Redesigning an antibody Fv against a Polaribacter plasmid stabilization protein

The target is a plasmid stabilization protein from Polaribacter: MIIKWTDLAYDSFEDEIDFIINKWNKKEALKFSVLVQGFLILLEENPYLGKMSSYKGFRQFVLSTQTKIWYKIDEKMEIIYISFFWNNKKHPTNLIKYLK

The starting antibody Fv is: VH: EVQLVESGGGVVQPGGSLRLSCVASGFTFSSSEMNWVRQAPGKGLEWVAFVRAYTGRKYYAESVRGRFTISRDDSKNTVFLQMDSLRPEDTAIYYCAKNLSFKYPVPLRIVFEHWGQGTLVTVSS VL: QSALTQPASVSGSPGQSITISCTGTTSDVGDLDDVSWYQQHPGKAPKAIIFDVSKRPSGISNRFSGSKFGNTASLTISGLQAEDEADYYCAALDDFLNALFGGGTKVTVL

A model of the two together, with the target as the first chain:
């Protein structure tokens, strides 16, 4: 399947990078970026790697101890939409805003 | 055939300003991350600035932070370097460089895949 | 200034193999496979010859190879030829998003 990124996915990815840089350093942020790239290559061939969530259509995958990636599959178009990156240190009520 | 063509170099007095341009062709510019790298006469390479694709977030070497501004115009396939408060130590050939493209964004991984010919900036009285 | 240390010069005869070292810190070199190498002939722009420690871009001869052990990356040029006479720079990223270049190594073909 083809992978496409939403605007929220780009923004939340960059926010995770900035979070990691501020908390640790750029080298840890680079490691996270490489981890994301590796996961997306696998996801392209294995769309169902992420667990189905309690929110209809959304799948989630644990990328690291702090970060999950959320995505949806358009089966008709054979497209995987990367929806957003979520840091589990954030308040859970903010997650619901992204799931709409 | 990737091409990167720099322009805007010249001779300027200390404290002056110059704006460099780099026009790109032969690749999808809007998804590519762009750099400026300089080389003082007889010296080695020094990274100057980097601009991310998509979000347009900008990064600078400490030696130029607050004086130089990188920007991009995806509609013109062009990256810019605005250089203000120029000093004699800014004298160098300035190269535009394209990062190696990855299948997915890796915004902190800098591999200078393609280089332009460079443009000379001389800062002297 | 540069945090990556290269020898100032390396020389060899045609047909020999030479190795250029690039030494940095654990955080800059040791922990990640993010080292790249650039060749620059006099008066010309640099050209990428190795990335991710050991990978060659399309069009780069297999006479160029890269490796890493501990905090030292190495570029090896086998079957040395006259056109290999150039300056060679290693690069990596530091903790502050700066690209670090080595000071450069002048290769002379005797």
């Amino acid at each position: 399947m083809i992978i496409k990124w939403t605007d929220l996915a780009y923004d939340s990815f960059e926010d995770e990078i900035d979070f990691i840089i501020n908390k640790w350093n750029k080298k840890e942020a680079l490691k996270f970026s490489v981890l994301v790239q590796g996961f997306l290559i696998l996801l392209e061939e294995n769309p169902y790697l992420g667990k189905m969530s309690s929110y209809k259509g959304f799948r989630q995958f644990v990328l690291s101890t702090q970060t999950k990636i959320w995505y949806k599959i358009d089966e008709k178009m054979e497209i995987i939409y990367i929806s957003f990156f979520w840091n589990n240190k954030k308040h859970p009520t903010n997650l619901i805003k992204y799931l709409k | 055939e990737v091409q990167l063509v720099e322009s805007g170099g010249g001779v300027v007095q200390p404290g002056g300003s110059l704006r460099l341009s780099c026009v790109a062709s032969g690749f999808t510019f809007s998804s590519s991350e762009m750099n400026w790298v300089r080389q003082a006469p007889g010296k080695g390479l020094e990274w100057v600035a980097f601009v991310r694709a998509y979000t347009g977030r900008k990064y600078y070497a400490e030696s130029v932070r607050g004086r130089f501004t990188i920007s991009r115009d995806d509609s013109k396939n062009t990256v810019f370097l605005q250089m203000d408060s120029l000093r004699p130590e800014d004298t160098a050939i300035y190269y535009c460089a394209k990062n190696l493209s990855f299948k997915y964004p890796v915004p902190l991984r800098i591999v200078f895949e393609h280089w332009g010919q460079g443009t000379l900036v001389t800062v002297s009285s | 200034q540069s945090a990556l240390t290269q020898p100032a010069s390396v020389s060899g005869s045609p047909g020999q193999s030479i190795t250029i070292s690039c030494t940095g810190t654990t955080s800059d070199v040791g922990d990640l496979d993010d080292v790249s190498w650039y060749q620059q002939h006099p008066g010309k722009a640099p050209k990428a010859i190795i990335f991710d420690v050991s990978k060659r871009p399309s069009g780069i001869s297999n006479r160029f190879s890269g490796s890493k052990f501990g905090n030292t990356a190495s570029l090896t040029i086998s079957g040395l030829q006259a056109e290999d006479e150039a300056d060679y720079y290693c690069a990596a990223l530091d903790d502050f998003l700066n690209a670090l270049f080595g000071g450069g190594t002048k290769v002379t073909v005797l």

Binder residues carry H: for the heavy chain or L: for the light chain, and target residues have no prefix. Numbering is sequential along each chain. Every structure and binding outcome here is computed, and none is measured.

The site is mostly helical. CDR-H2 faces Y10 and the acidic residues E14, D15 and D18. CDR-H3 lies across a largely hydrophobic surface that includes W5, F13, L30 and L40, and reaches E44. The light chain meets I21, K26, K27 and L30. Each mutant is made from and compared with the working design, the best so far, which at first is the starting Fv.

The first mutant is L:F96M/L:L97R, in CDR-L3. L:F96 only grazes K26, while L:L97 rests against I21 and K26. Computed binding is about the same, so neither replacement is kept. The methionine makes no lasting contact, but the arginine forms salt bridges with E14 and D18 and lies against I17 and I21. H:T55 meanwhile loses its packing against E14. New salt bridges need not bring a net gain, since charged groups must shed water to form them.

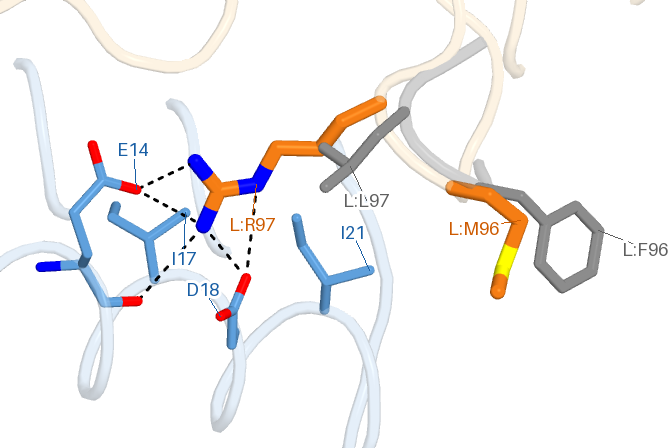
L:F96M/L:L97R near E14, I17, D18 and I21, with the old binder laid onto the new pose, old side chains gray, new ones orange and target residues blue. The close-ups each come from a single predicted structure, whose polar contacts are dashed; the text follows the consensus of the predictions, so the two can differ.

In H:F102L/L:L93H, both original residues are peripheral: H:F102 brushes Q37, and L:L93 brushes K26 and L30. Predicted binding hardly moves, and the working design stays. The new leucine remains marginal, and L:H93 makes a backbone hydrogen bond to K26, with no evident benefit.

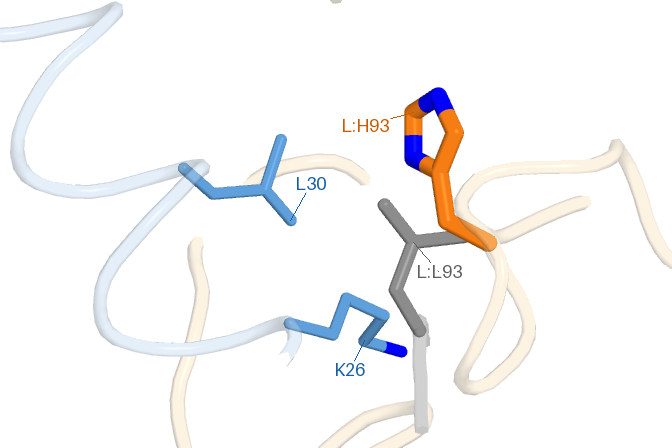
L:L93H beside K26 and L30.

H:K103R exchanges one positive residue for another where the lysine forms a salt bridge with E44. Computed binding holds level, and the lysine stays. Arginine makes the same bridge, so either charged group seems to serve.

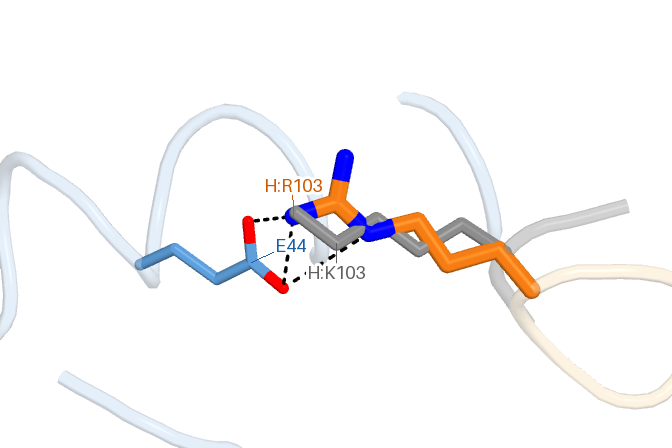
H:K103R beside E44.

H:Y54H changes a CDR-H2 tyrosine that leans on Y10. This mutant is predicted to bind more tightly and becomes the working design. Histidine keeps the packing and adds a hydrogen bond to Y10. Its smaller ring probably places a polar atom where Y10 can use it.

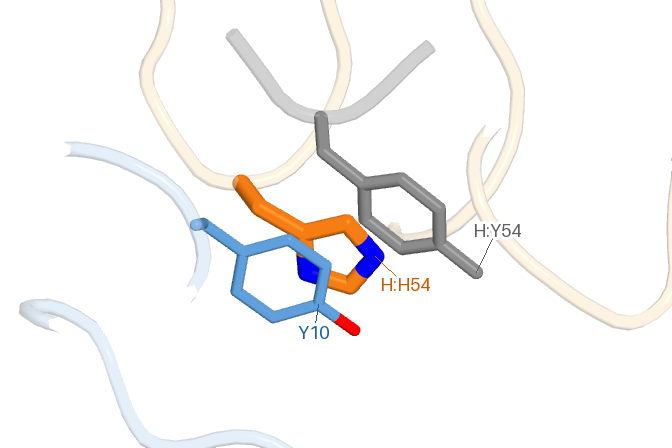
H:Y54H beside Y10.

Next comes H:R52H/L:L93W. H:R52 lies against E14 and forms a salt bridge with it, and L:L93 now makes a backbone hydrogen bond to K26. Computed binding goes down sharply, and the mutant is dropped. Its placement on the target is too uncertain for contacts to be read. Histidine is shorter than arginine and mostly neutral, so a lost bridge is plausible, but the bulky tryptophan could also be responsible.

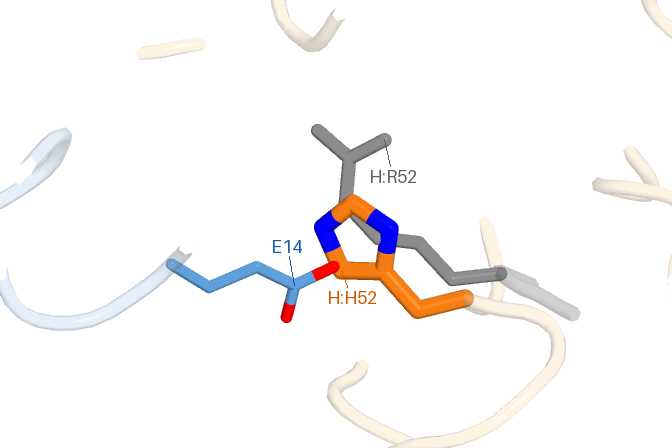
H:R52H with E14.

H:V106T puts a hydroxyl in place of a methyl group in CDR-H3. The valine touches Q37 in the starting Fv but has no consistent partner in the working design. The prediction is essentially unchanged, and the replacement is set aside. Threonine only skims S33, apparently too lightly to matter here.

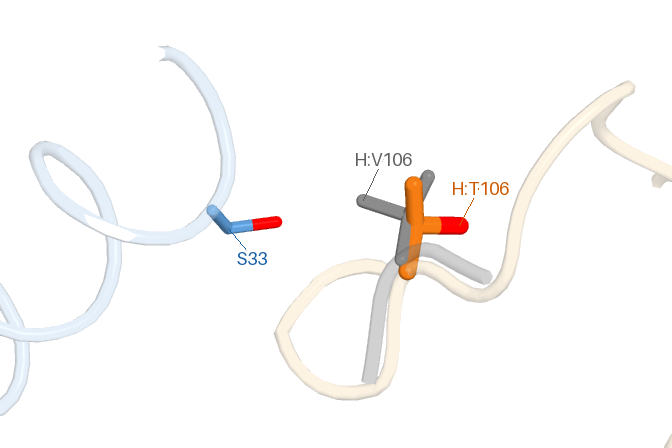
H:V106T beside S33.

H:Y104W enlarges a ring that sits against I3 and L40 and hydrogen-bonds to E44. The mutant is predicted to bind about as well, so tyrosine stays. Tryptophan loses the hydrogen bond but covers I3, L40, I41 and E44, and H:V106 regains Q37. Broader packing may offset the missing polar contact.

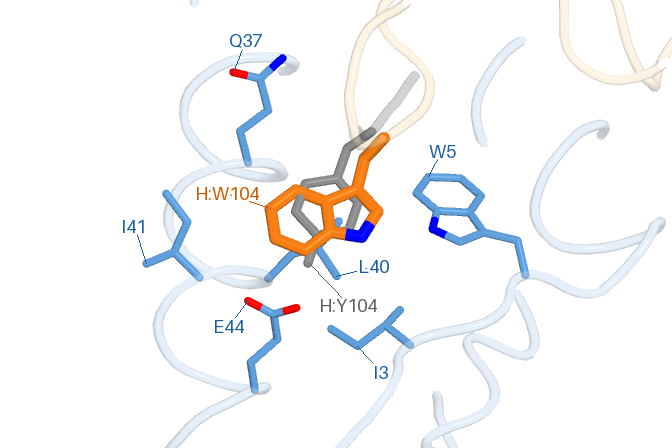
H:Y104W among I3, W5, Q37, L40, I41 and E44.

H:H54V/H:L108F alters the histidine bonded to Y10 and a leucine resting on A29 and L30. It is predicted to bind far more weakly and is discarded. Valine touches Y10 without the hydrogen bond, and phenylalanine meets I17 instead of the leucine's partners. H:R57 also loses its salt bridge to D11 and its hydrogen bond to that residue's backbone. A disturbed CDR-H2 may explain the drop, though either replacement could contribute.

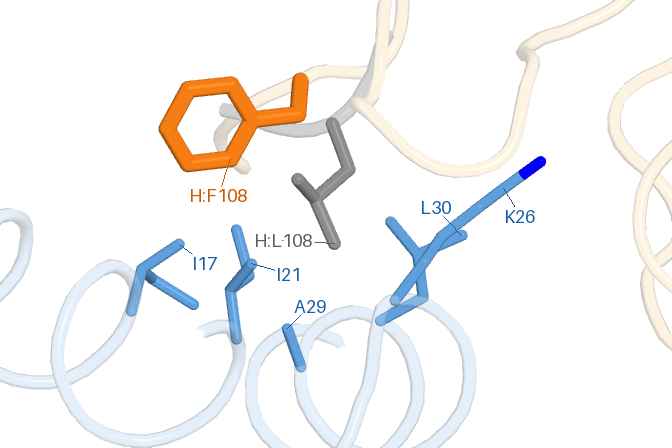
H:L108F among I17, I21, K26, A29 and L30.

In H:R57K/H:P107G, the original arginine pairs with D11, E14, D15 and D18 and bonds to the D11 backbone, while the proline lies against F13 and I17. Computed binding shows little change, and the working design stands. Lysine keeps only the D18 bridge, and glycine has no stable contact. However, H:V106 settles onto W5 and F13, and H:Y104 reaches I41. This repacking may compensate, but the contacts do not fully explain why so much can be lost.

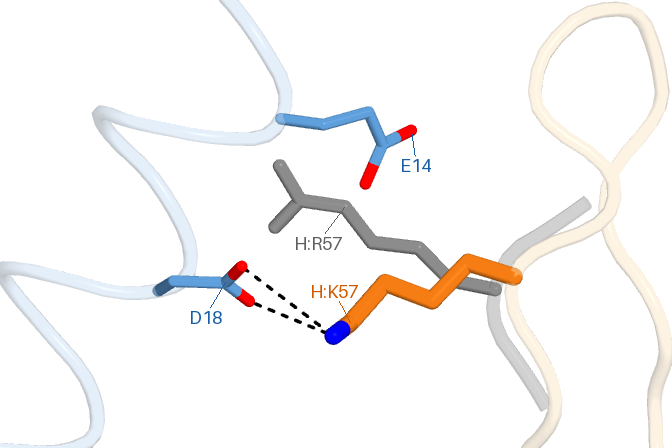
H:R57K near E14 and D18, with the old binder laid onto the new pose.

L:D31L/L:L93A replaces a CDR-L1 aspartate lying against K27 and the leucine with a backbone hydrogen bond to K26. Computed binding goes down, so both originals stay. The new leucine finds no regular partner, and alanine scarcely reaches K26. In CDR-H3, H:P107 loses F13 and H:L108 loses A29 and L30. The light chain may help position that loop, and removing a negative charge beside the target's lysines may also cost something.

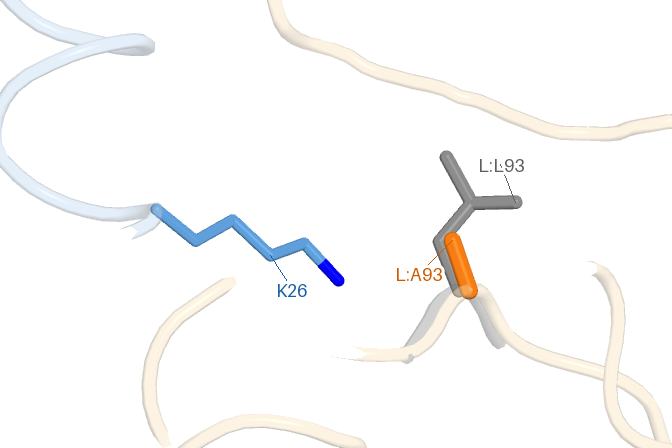
L:L93A beside K26.

H:T55R/H:L108D introduces charge in two loops. H:T55 touches Y10, D11 and E14 and hydrogen-bonds to E14, while H:L108 covers A29 and L30. Weaker binding is predicted, and the pair is not kept. Arginine forms salt bridges with D7 and D11, and aspartate retains only L30. H:Y59 gains a hydrogen bond to E14, but H:R57 loses its bridge there. Likely costs are the rearrangement around E14 and a carboxylate placed against a hydrophobic surface.

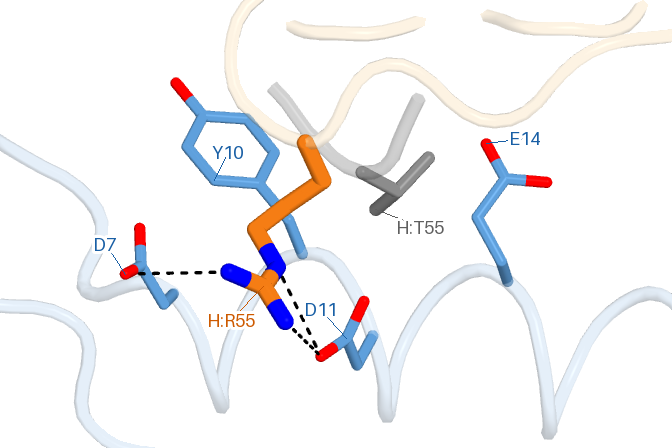
H:T55R among D7, Y10, D11 and E14.

H:H54Y/H:L108P restores the starting tyrosine where histidine bonds to Y10, and again replaces the leucine on A29 and L30. The mutant is predicted to bind more weakly and is left behind. Tyrosine touches Y10 without the hydrogen bond, and proline just brushes I17. Undoing the earlier gain at H:54 probably contributes, and this pair cannot reveal the proline's own effect.

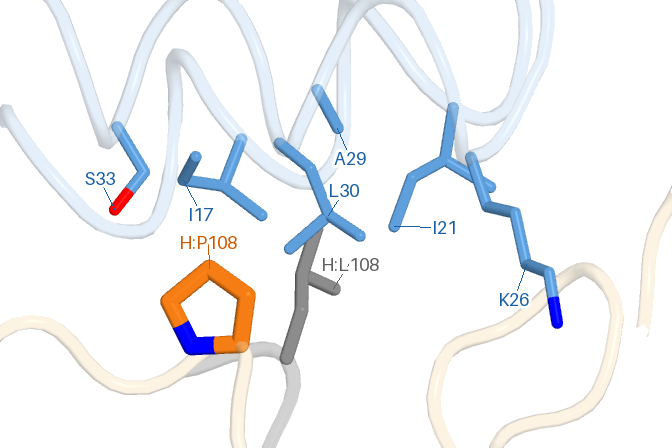
H:L108P among I17, I21, K26, A29, L30 and S33.

In L:D94F/L:L97N, the original aspartate has only glancing contact with K26, and the leucine rests on I21. Computed binding falls, and the working design is unchanged. Phenylalanine remains marginal at K26, and asparagine makes no persistent contact, although L:F96 takes up I21 and H:P107 gains S33. The cause could be the loss of a hydrophobic side chain beside I21, of a negative charge near K26, or both.

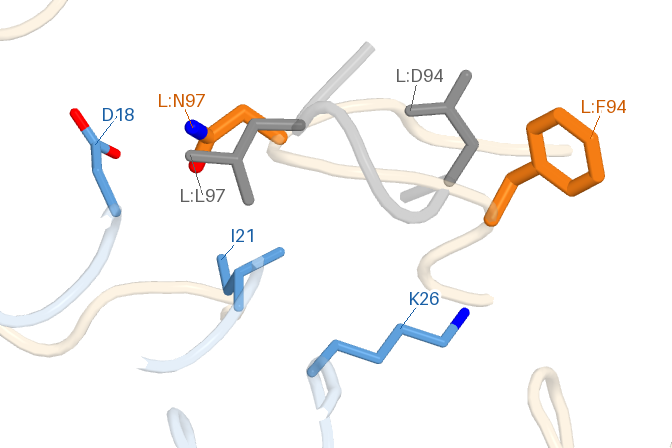
L:D94F/L:L97N near D18, I21 and K26.

H:V106T/H:L108P combines two replacements already seen. The valine has no settled contact, and the leucine lies on A29 and L30. Computed binding goes up, and both replacements join H:Y54H in the working design. Threonine only grazes F13 and S33, and the new proline has no firm partner. Their neighbors shift, however: H:P107 gives up F13 and takes over A29 and L30, and H:Y104 trades I3 for Q37. L:S27 loses a backbone hydrogen bond to K26. Because proline restricts the backbone, the gain may come from loop shape. H:V106T alone is neutral, which points to the proline or the combination, and suggests that H:H54Y drives the loss in the earlier proline mutant.

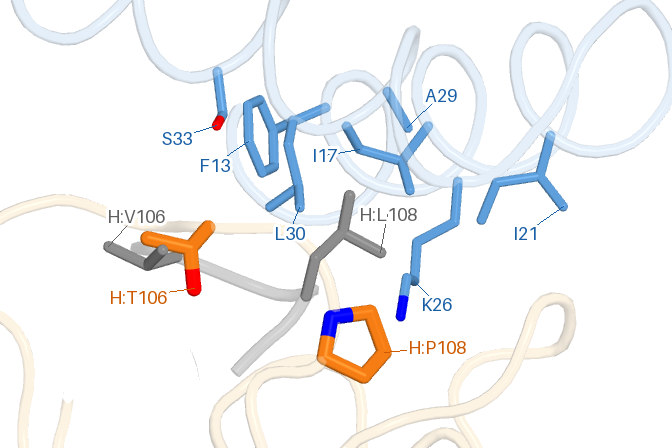
H:V106T/H:L108P among F13, I17, I21, K26, A29, L30 and S33.

H:P105V/H:P107M replaces the loop's other prolines. H:P105 nestles against W5, Y10 and F13, and H:P107 against I17, A29, L30 and S33. This mutant is predicted to bind more weakly and is not carried forward. Valine keeps the same aromatic partners, and H:Y104 regains I3. Methionine makes a backbone hydrogen bond to S33 but loses the proline's packing. Its long side chain may fit poorly, or the loop may become too flexible without these prolines.

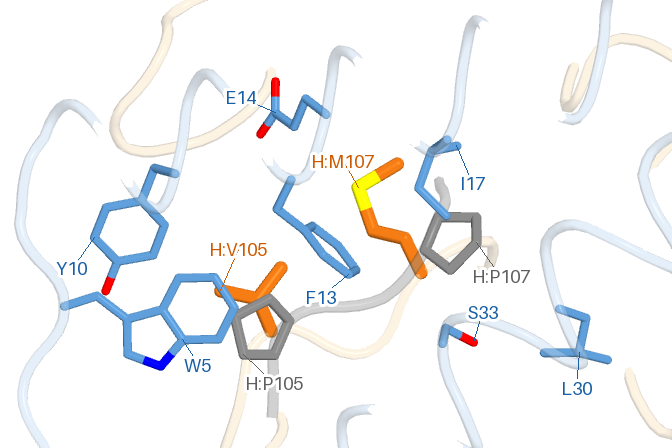
H:P105V/H:P107M among W5, Y10, F13, E14, I17, L30 and S33.

In H:K103R/H:P107A, the lysine being replaced no longer holds a regular contact, while the proline touches I17, A29, L30 and S33. Tighter binding is predicted, and this becomes the working design. Arginine restores the E44 salt bridge. Alanine keeps I17, A29 and L30 and adds a backbone hydrogen bond to S33, plausibly because it has the amide hydrogen that proline lacks. H:K103R is neutral in the starting Fv, but there lysine already reaches E44, so either replacement may contribute here.

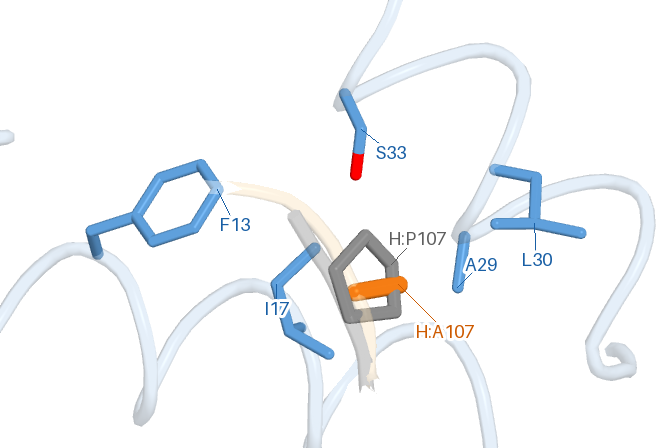
H:P107A among F13, I17, A29, L30 and S33.

H:Y104F/L:L93Y changes a tyrosine that lies on Q37, L40 and I41 and hydrogen-bonds to E44, along with the leucine that has a backbone bond to K26. Computed binding stays about level, and neither replacement is kept. Phenylalanine holds Q37 and L40 but loses I41 and E44, while L:Y93 keeps the backbone bond and adds packing against K26. The effects may cancel, or both may be small.

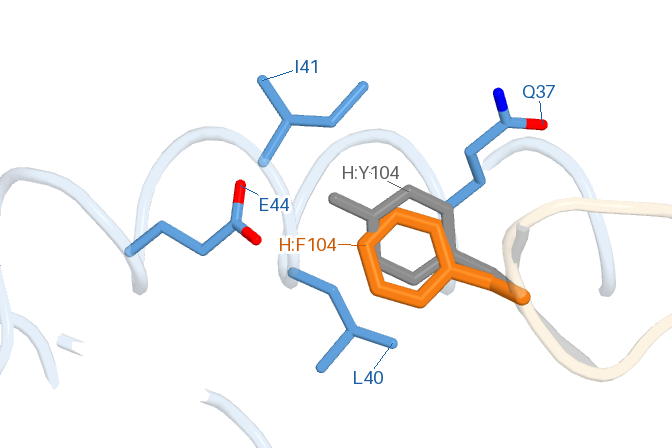
H:Y104F among Q37, L40, I41 and E44.

The best design overall carries H:Y54H/H:K103R/H:V106T/H:P107A/H:L108P and an unchanged light chain. It is predicted to bind far more tightly than the starting Fv, with moderate confidence in the modelled interface.

Its sequence is: VH: EVQLVESGGGVVQPGGSLRLSCVASGFTFSSSEMNWVRQAPGKGLEWVAFVRAHTGRKYYAESVRGRFTISRDDSKNTVFLQMDSLRPEDTAIYYCAKNLSFRYPTAPRIVFEHWGQGTLVTVSS VL: QSALTQPASVSGSPGQSITISCTGTTSDVGDLDDVSWYQQHPGKAPKAIIFDVSKRPSGISNRFSGSKFGNTASLTISGLQAEDEADYYCAALDDFLNALFGGGTKVTVL

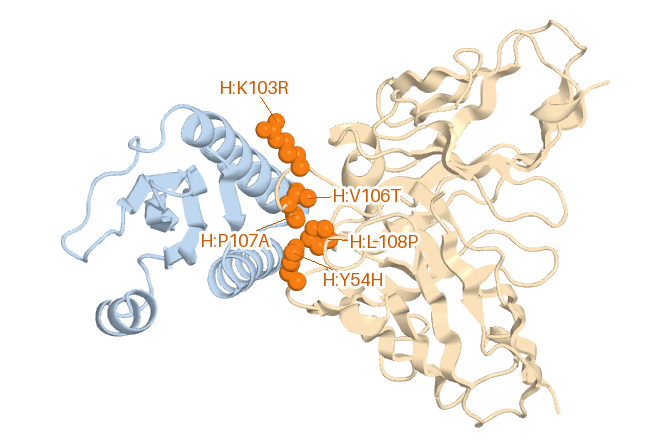
The whole final complex, with the target pale blue, the binder pale orange and side chains that differ from the start as orange spheres.

At the target's acidic patch, the predictions favor positive and hydrogen-bonding side chains: H:R52 and H:T55 at E14, and H:R57 across D11, E14, D15 and D18, though lysine is tolerated at H:57 in one pairing. The clearest single preference is histidine at H:54, which both touches Y10 and hydrogen-bonds to it.

On the hydrophobic surface, the predictions favor a compact CDR-H3. That means proline at H:105 against W5, Y10 and F13, and a small alanine at H:107 against I17, A29 and L30, flanked by H:T106 and H:P108. An aromatic ring suits H:104 beside L40, and arginine at H:103 pairs with E44. In the light chain, the favored design keeps L:D31, L:D34 and L:D94 near K26 and K27, with L:L32 on L30 and L:L97 on I21.

The predictions argue against giving up H:H54 or H:R52, stripping the light chain of its aspartates and leucines together, or placing arginine at H:55, methionine at H:107, phenylalanine or aspartate at H:108, or tryptophan at L:93. Apart from the preference at H:54, these cautions come from paired replacements, so each is less certain on its own.